Designing a minibinder against a DUF5753 protein

How does a small protein cover greasy side chains while satisfying the charges beside them? Our target, a DUF5753 domain-containing protein from Streptomycetaceae, poses this problem: its site combines leucines and valines, an arginine-rich helix and an exposed strand edge. Nothing here is measured; structures and outcomes alike are computed predictions.

The target sequence, possibly a single domain: MPYISLEESASGVTDYSCTFLMGLLQTPEYAAAVMRASFPRETEDQIKERVELRMRRQAVLERDDPPLLWVIVHEAVLRTAVGGAAVMVGQIDHLMVLMQSPHVTLQVLPYKAGAAPSHLPFTLLALDGKPHAVYAETPTHGGQVDKTPSVVASAVNMFDRLRMAACSEEESLVLIRKIMEDHAK

The 63-residue starting binder: NDDDDSKKSIEASKELLEKADSIESSGEGSESEILVIIVALFTGEVITSYEIDDDKNRITIYN

Predicted structure:
Amino acid sequence: MPYISLEESASGVTDYSCTFLMGLLQTPEYAAAVMRASFPRETEDQIKERVELRMRRQAVLERDDPPLLWVIVHEAVLRTAVGGAAVMVGQIDHLMVLMQSPHVTLQVLPYKAGAAPSHLPFTLLALDGKPHAVYAETPTHGGQVDKTPSVVASAVNMFDRLRMAACSEEESLVLIRKIMEDHAK
Amino acid sequence: NDDDDSKKSIEASKELLEKADSIESSGEGSESEILVIIVALFTGEVITSYEIDDDKNRITIYN
């Protein structure tokens, strides 16, 4: 296969999160809380090192032509007190800053939408402006990238249904501010 | 032991990130390498290894 430049490849990412925020959106404090839960016997230095690795990867958002991010976040993710109230307030504030970027679309799938079209998280990867692969985690470790055209097409359709059920960007911002206030109480 | 496993996992993730930096500076990498790096960047997962299964159009990612 001919080599493909990273800049030409990563044109867009669409993500549905229903448990934890995708790593690219996480503050160091939120990431540390998730990692402490995942690696309860690691030292604080080991957790700090993992957090630093995750934060280094977020530099992709600072490129001259960053990939487009389209993120649907279930309301439950924002209401889960990962790291406690102060961590969640900081994390939600960070999301609101990211939402100011023209390269980031963030929508909330609210509780009142009822049963989500998907009960599992997944990520749709676009290369050269085209849906190319789906990433999904396994229950125990890691995950799979699937390039099968019918699987990719199904993921596109599922994301379309998630988008239709989610709040608009403006409605999402209103709900996000309310959730932040609820954590701060 | 658990400490040794953690050190190996962290070291493997560092090596993958160094490979990503090399691909980014050269501007070239295989499609499978690019997809793994994109997953690592966007999910924030500490990836230790991956397996390519071209027959099934799949890449299995381990953390």

The binder meets the site with two helices, loops and a strand. Each mutant is compared with the baseline, the best design so far, initially this one. Binder residues are spelled out below, while target residues take three-letter names.

We begin with leucine 17 to isoleucine, in the first helix, and leucine 41 to methionine, in the second. The former rests on Arg56, the latter on Arg57 and Val60. The mutations leave the predicted hold about as it was, so the baseline stays. Isoleucine adds Leu53 and Arg57, while methionine keeps only Val60. Both remain hydrophobic, which probably explains the tolerance.

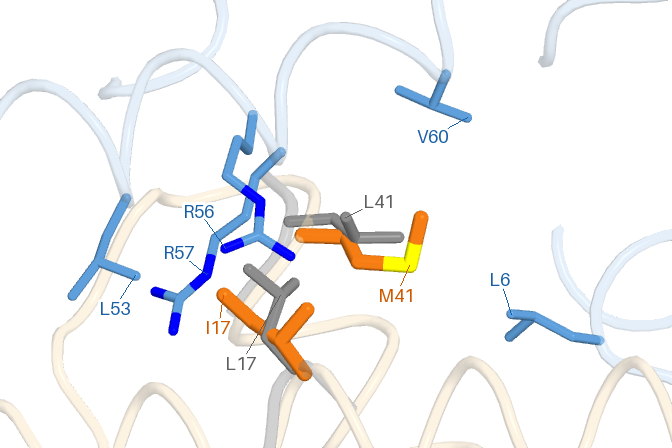
Leucine 17 to isoleucine and leucine 41 to methionine near Leu53, Arg56, Arg57 and Val60, with old side chains gray, new ones orange and target residues blue. The close-ups each come from a single predicted structure, whose polar contacts are dashed; a bond that most other predictions lack is treated as absent in the text.

Consider lysine 14 to arginine, in the first helix. The lysine lies against Leu53 and forms a salt bridge with Glu49. Predicted binding stays roughly put. Arginine preserves both interactions but brings its charge near Arg56, apparently offering no net advantage.

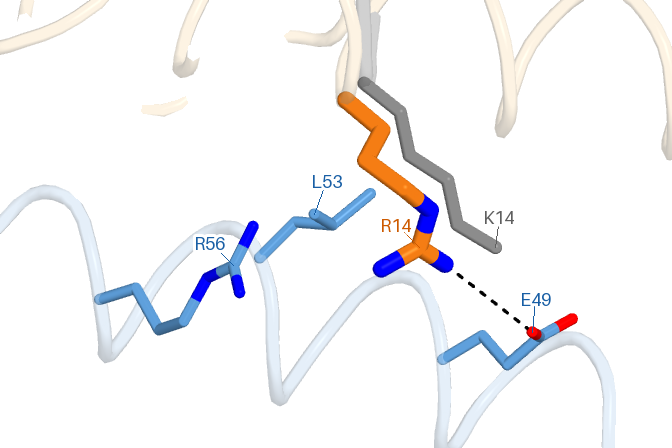
Lysine 14 to arginine beside Glu49, Leu53 and Arg56.

The next mutant combines isoleucine 10 to valine, leucine 41 to glutamine and threonine 60 to glutamate. The isoleucine contacts Gln46, Glu49 and Arg50, the leucine Arg57 and Val60, and the threonine grazes the target's strand. The prediction classes this as strongly affinity-reducing. No reliable pose emerges. A polar group at hydrophobic position 41 could be costly, but the three effects cannot be separated.

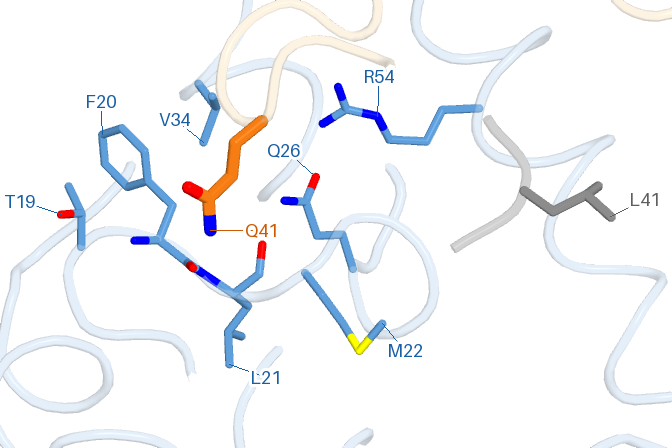
Leucine 41 to glutamine, overlaid on the earlier pose near Leu21, Met22 and Arg54.

Now take glycine 27 to serine, isoleucine 34 to valine and phenylalanine 42 to valine. The loop glycine makes a backbone hydrogen bond with Ser5. In the second helix, the isoleucine touches Leu6 and Ser9, and the phenylalanine sits among Val13, Met22, Leu24, Pro67 and Leu69. The modelled grip is essentially unchanged. Serine makes no steady contact, valine 34 touches Ile4 and Leu6, and valine 42 retains Val13 and Leu24. A new salt bridge from glutamate 45 to Arg54 may offset the lost packing.

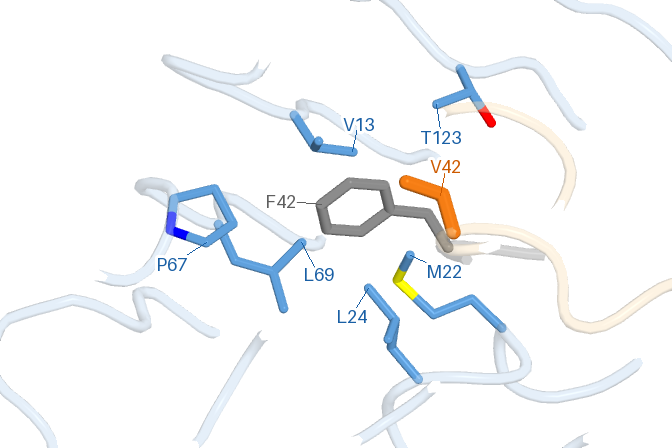
Phenylalanine 42 to valine among Val13, Met22, Leu24, Pro67 and Leu69.

Alanine 40 to phenylalanine changes a second-helix residue that scarcely reaches Arg57. Predicted binding goes up, and this mutant becomes the baseline. The ring lies against Arg57, and the residue's backbone hydrogen-bonds to it. Aromatic rings pair well with arginine's flat, charged end, a plausible source of the gain, although other contacts also shift.

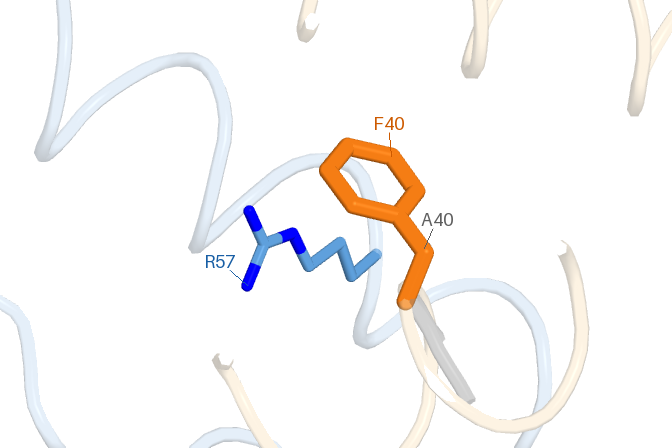
Alanine 40 to phenylalanine beside Arg57.

In the same helix come leucine 35 to tryptophan and isoleucine 37 to asparagine. The leucine contacts Leu127, His132, Val145 and Lys147; the isoleucine only brushes Leu6. This pair is predicted to reduce affinity sharply. Tryptophan reaches Leu125 and Ala133, and asparagine hydrogen-bonds to Arg57, but glutamate 31 loses its bond to His132. Crowding by the ring, or weaker support for the binder's fold from asparagine, might outweigh the additions.

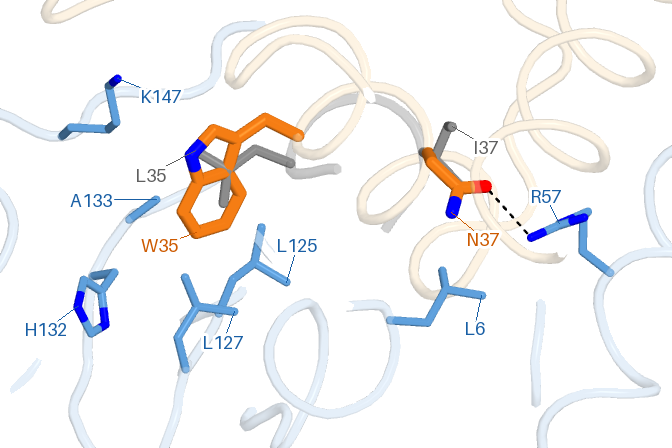
Leucine 35 to tryptophan and isoleucine 37 to asparagine, with Arg57, Leu125, Leu127 and His132.

Next are serine 13 to aspartate, in the first helix, and isoleucine 38 to leucine, in the second. Serine now hardly touches Leu53, and isoleucine rests on Ala10. The computed hold tightens, and both mutations are carried forward. Aspartate packs against Leu53 and forms a salt bridge with Arg57, while leucine adds Leu6. Charge pairing is an attractive explanation, but either mutation could contribute.

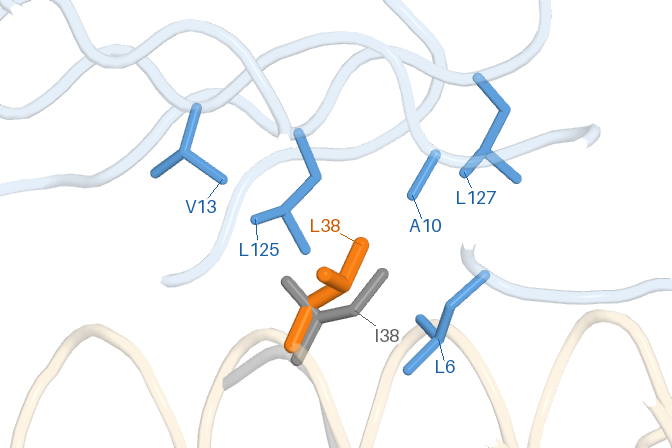
Isoleucine 38 to leucine near Leu6 and Ala10.

Glutamate 28 to serine alters a loop residue lying on Tyr3. It comes with threonine 43 to proline, at the second helix's end, where threonine touches Thr123 and bonds through its backbone to Gly23. Predicted binding drops steeply, and the model finds no dependable pose. Proline lacks an amide hydrogen and restricts the backbone, so it could disrupt the bonding here.

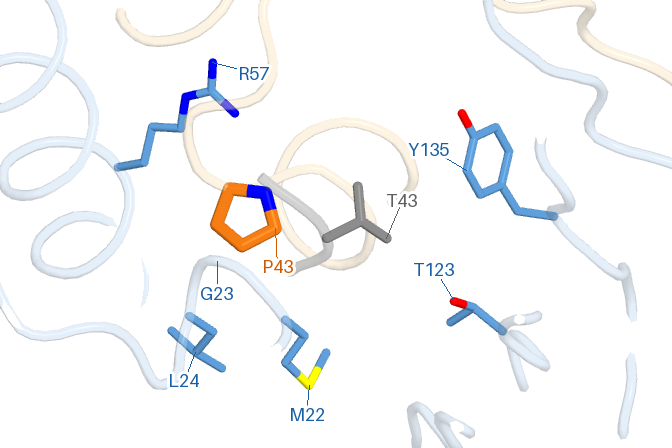
Threonine 43 to proline, overlaid on the earlier pose near Gly23, Thr123 and Tyr135.

Lysine 14 to aspartate reverses the charge facing Glu49, beside Leu53. The computed verdict is affinity-reducing. Aspartate keeps Leu53 and trades the Glu49 salt bridge for one with Arg56. Since arginine is tolerated, this position seems to prefer a long, positive side chain that reaches Glu49.

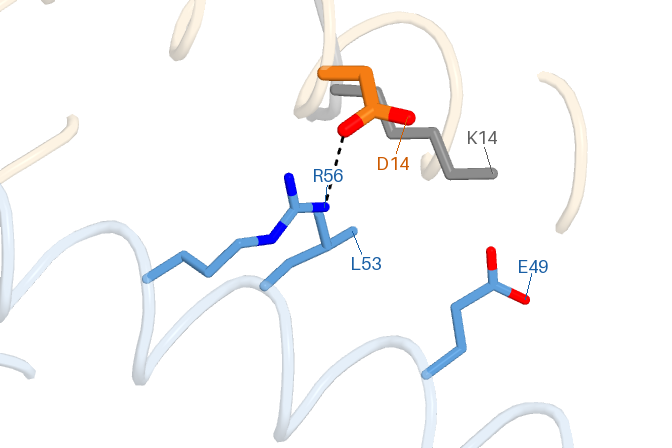
Lysine 14 to aspartate among Glu49, Leu53 and Arg56.

Two reversions, aspartate 13 to serine and phenylalanine 40 to alanine, accompany glutamate 45 to tyrosine. All three old residues engage Arg57; the loop glutamate also hydrogen-bonds to Tyr135 and sits near the like-charged Glu137. The predicted hold becomes far looser. Serine and alanine make little or no contact, and tyrosine touches only Glu137. Losing three links to Arg57 together is a likely cause.

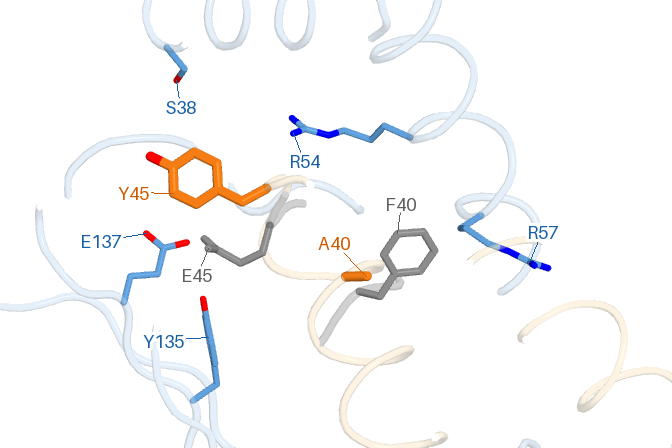
Glutamate 45 to tyrosine and phenylalanine 40 to alanine, with Arg57, Tyr135 and Glu137.

Glutamate 28 to serine returns, now with arginine 58 to isoleucine. The glutamate lies on Tyr3, and the strand arginine hydrogen-bonds to Gln144. Expected binding barely moves, and neither is kept. Serine still touches Tyr3, and isoleucine contacts Gln144 and Asp146. Serine's apparent harmlessness points to proline as the cause of the earlier lost pose.

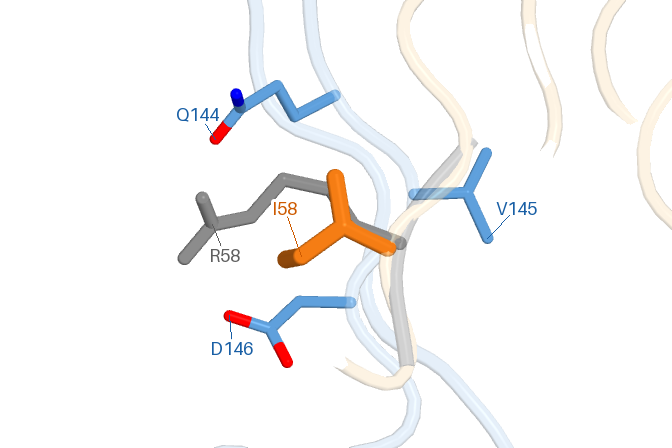
Arginine 58 to isoleucine beside Gln144, Val145 and Asp146.

Take glutamate 28 to methionine, leucine 41 to phenylalanine and isoleucine 61 to glutamine. The old residues contact, respectively, Tyr3; Arg57, Val60 and Leu61; and Tyr135. The modelled effect is a large loss of affinity. Methionine and phenylalanine keep the same partners, while glutamine retains the strand's backbone bond to Gly143 but leaves Tyr135. Leucine 35 also loses Leu125 and Leu127. Poorer hydrophobic packing may be responsible, though no mutation is isolated.

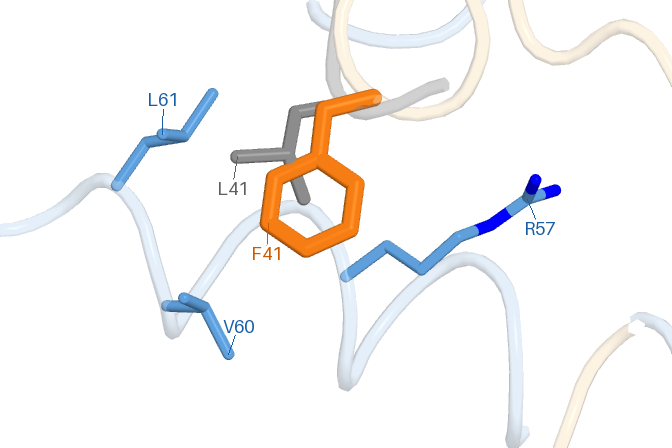
Leucine 41 to phenylalanine against Arg57, Val60 and Leu61.

Valine 39 to phenylalanine, in the second helix, is paired with valine 46 to glutamine, in the following loop. The valines touch Tyr135 and the target's Phe39, respectively. The binder is predicted to hold more loosely. The new ring spreads over Thr123, Leu125, Ala133 and neighbors, and glutamine swaps Phe39 for a hydrogen bond to Arg50. Meanwhile leucine 35 loses Leu125 and Leu127, suggesting that the added bulk displaces existing packing.

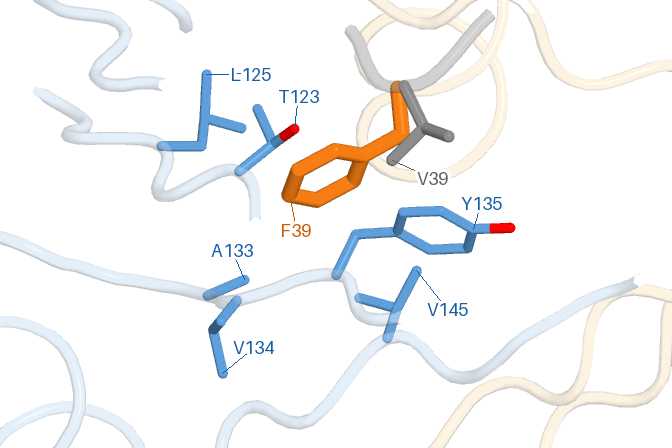
Valine 39 to phenylalanine among Thr123, Leu125, Ala133, Tyr135 and Val145.

Isoleucine 34 to histidine replaces a side chain now nestled against Ile4, Ser5 and Leu6. Predicted binding goes down. Histidine merely skims Leu127, and the binder's glycine 29 loses its backbone bond to Ile4. This stretch of target probably suits an aliphatic partner, such as the earlier valine, better than a polar ring.

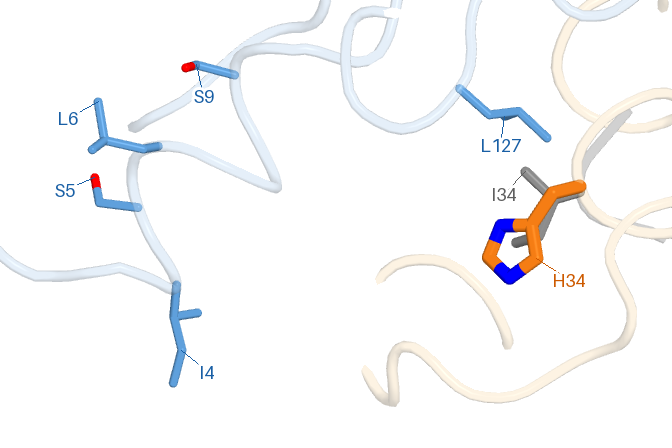
Isoleucine 34 to histidine near Ile4, Ser5, Leu6 and Leu127.

Now combine glutamate 24 to valine, glutamate 28 to serine and serine 32 to aspartate. Glutamate 24, in the first helix, touches Leu6 and Val60 and pairs with Arg63; glutamate 28 lies on Tyr3; serine 32, in the second helix, barely reaches Lys147. The prediction is affinity-enhancing, and all three enter the baseline. Valine packs against Val60 and Arg63, serine 28 grazes Leu6, and aspartate forms a salt bridge with Lys147. That bridge and a nonpolar neighbor for Val60 may both help, but their shares are unknown.

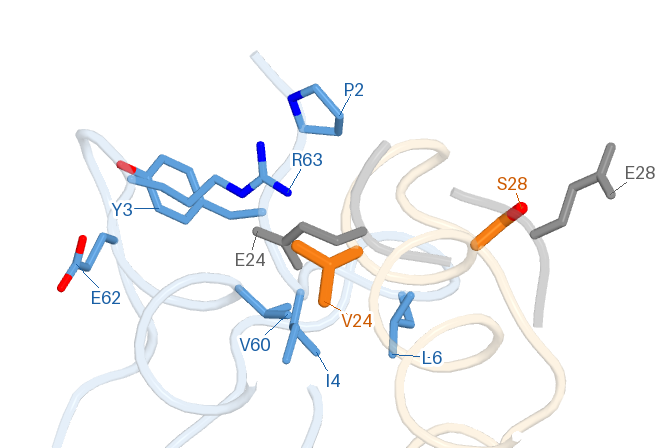
Glutamate 24 to valine and glutamate 28 to serine, with Tyr3, Leu6, Val60 and Arg63.

Glutamate 45 to phenylalanine removes the charge near Glu137 from a residue that hydrogen-bonds to Tyr135 and, through its backbone, to Arg57. The computed grip weakens. The ring contacts Tyr135 and Glu137 and the backbone bond survives, but the Tyr135 hydrogen bond is gone, as it is with tyrosine here. That bond may be worth more than relieving the repulsion.

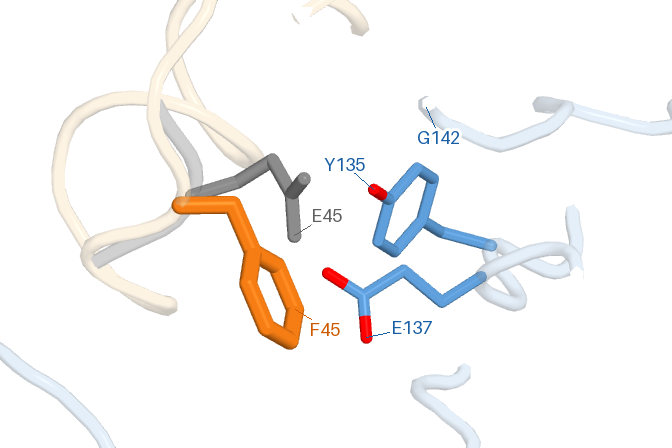
Glutamate 45 to phenylalanine beside Tyr135 and Glu137.

Phenylalanine 42 to tryptophan enlarges a residue surrounded by Val13, Met22, Leu24, Leu61, Pro67 and Leu69, with backbone bonds to Gly23 and Leu24. Expected binding falls. Tryptophan keeps most partners but loses Pro67 and the Gly23 bond. Given the earlier valine, this pocket seems to accept shrinking more readily than enlargement.

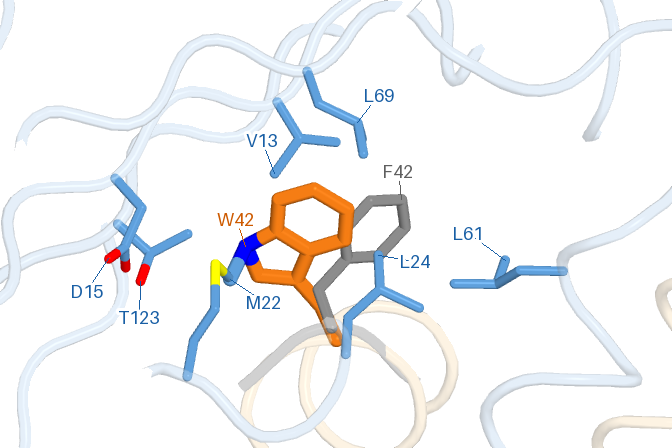
Phenylalanine 42 to tryptophan among Val13, Met22, Leu24, Leu61 and Leu69.

The best design overall therefore carries aspartate 13, valine 24, serine 28, aspartate 32, leucine 38 and phenylalanine 40. It has a confidently modelled interface and is predicted to bind far better than the start.

Its sequence: NDDDDSKKSIEADKELLEKADSIVSSGSGSEDEILVILVFLFTGEVITSYEIDDDKNRITIYN

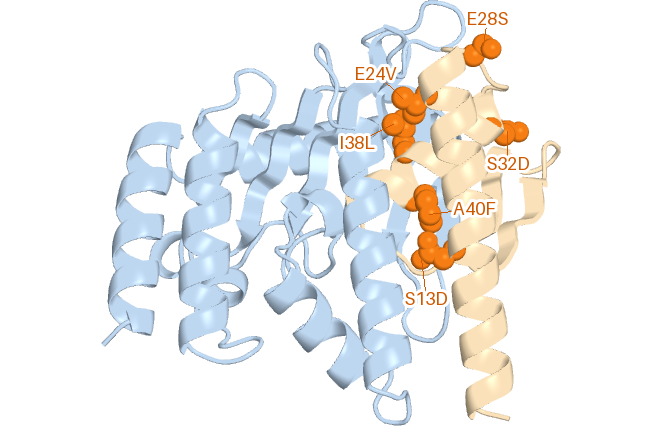
The final complex, with the target pale blue, the binder pale orange and mutated side chains as orange spheres.

What does this target want? The predictions favor a hydrophobic second helix of measured size: aliphatic residues at binder positions 34, 35, 39 and 41, and nothing larger than phenylalanine at 42, in the pocket by Leu24. They favor an aromatic ring at 40 against Arg57, a positive residue at 14 for Glu49 and glutamate at 45 for Tyr135. With less certainty, since they arrive alongside other mutations, they favor aspartates at 13 and 32 for Arg57 and Lys147, and valine at 24.

The best models also keep backbone bonds from positions 42 to 45 and along the strand at 57, 59 and 61, with isoleucine 61 against Tyr135. The predictions argue against proline at 43, a negative charge at 14, aromatic rings at 45, and polar or oversized replacements in the hydrophobic face, even when these add contacts.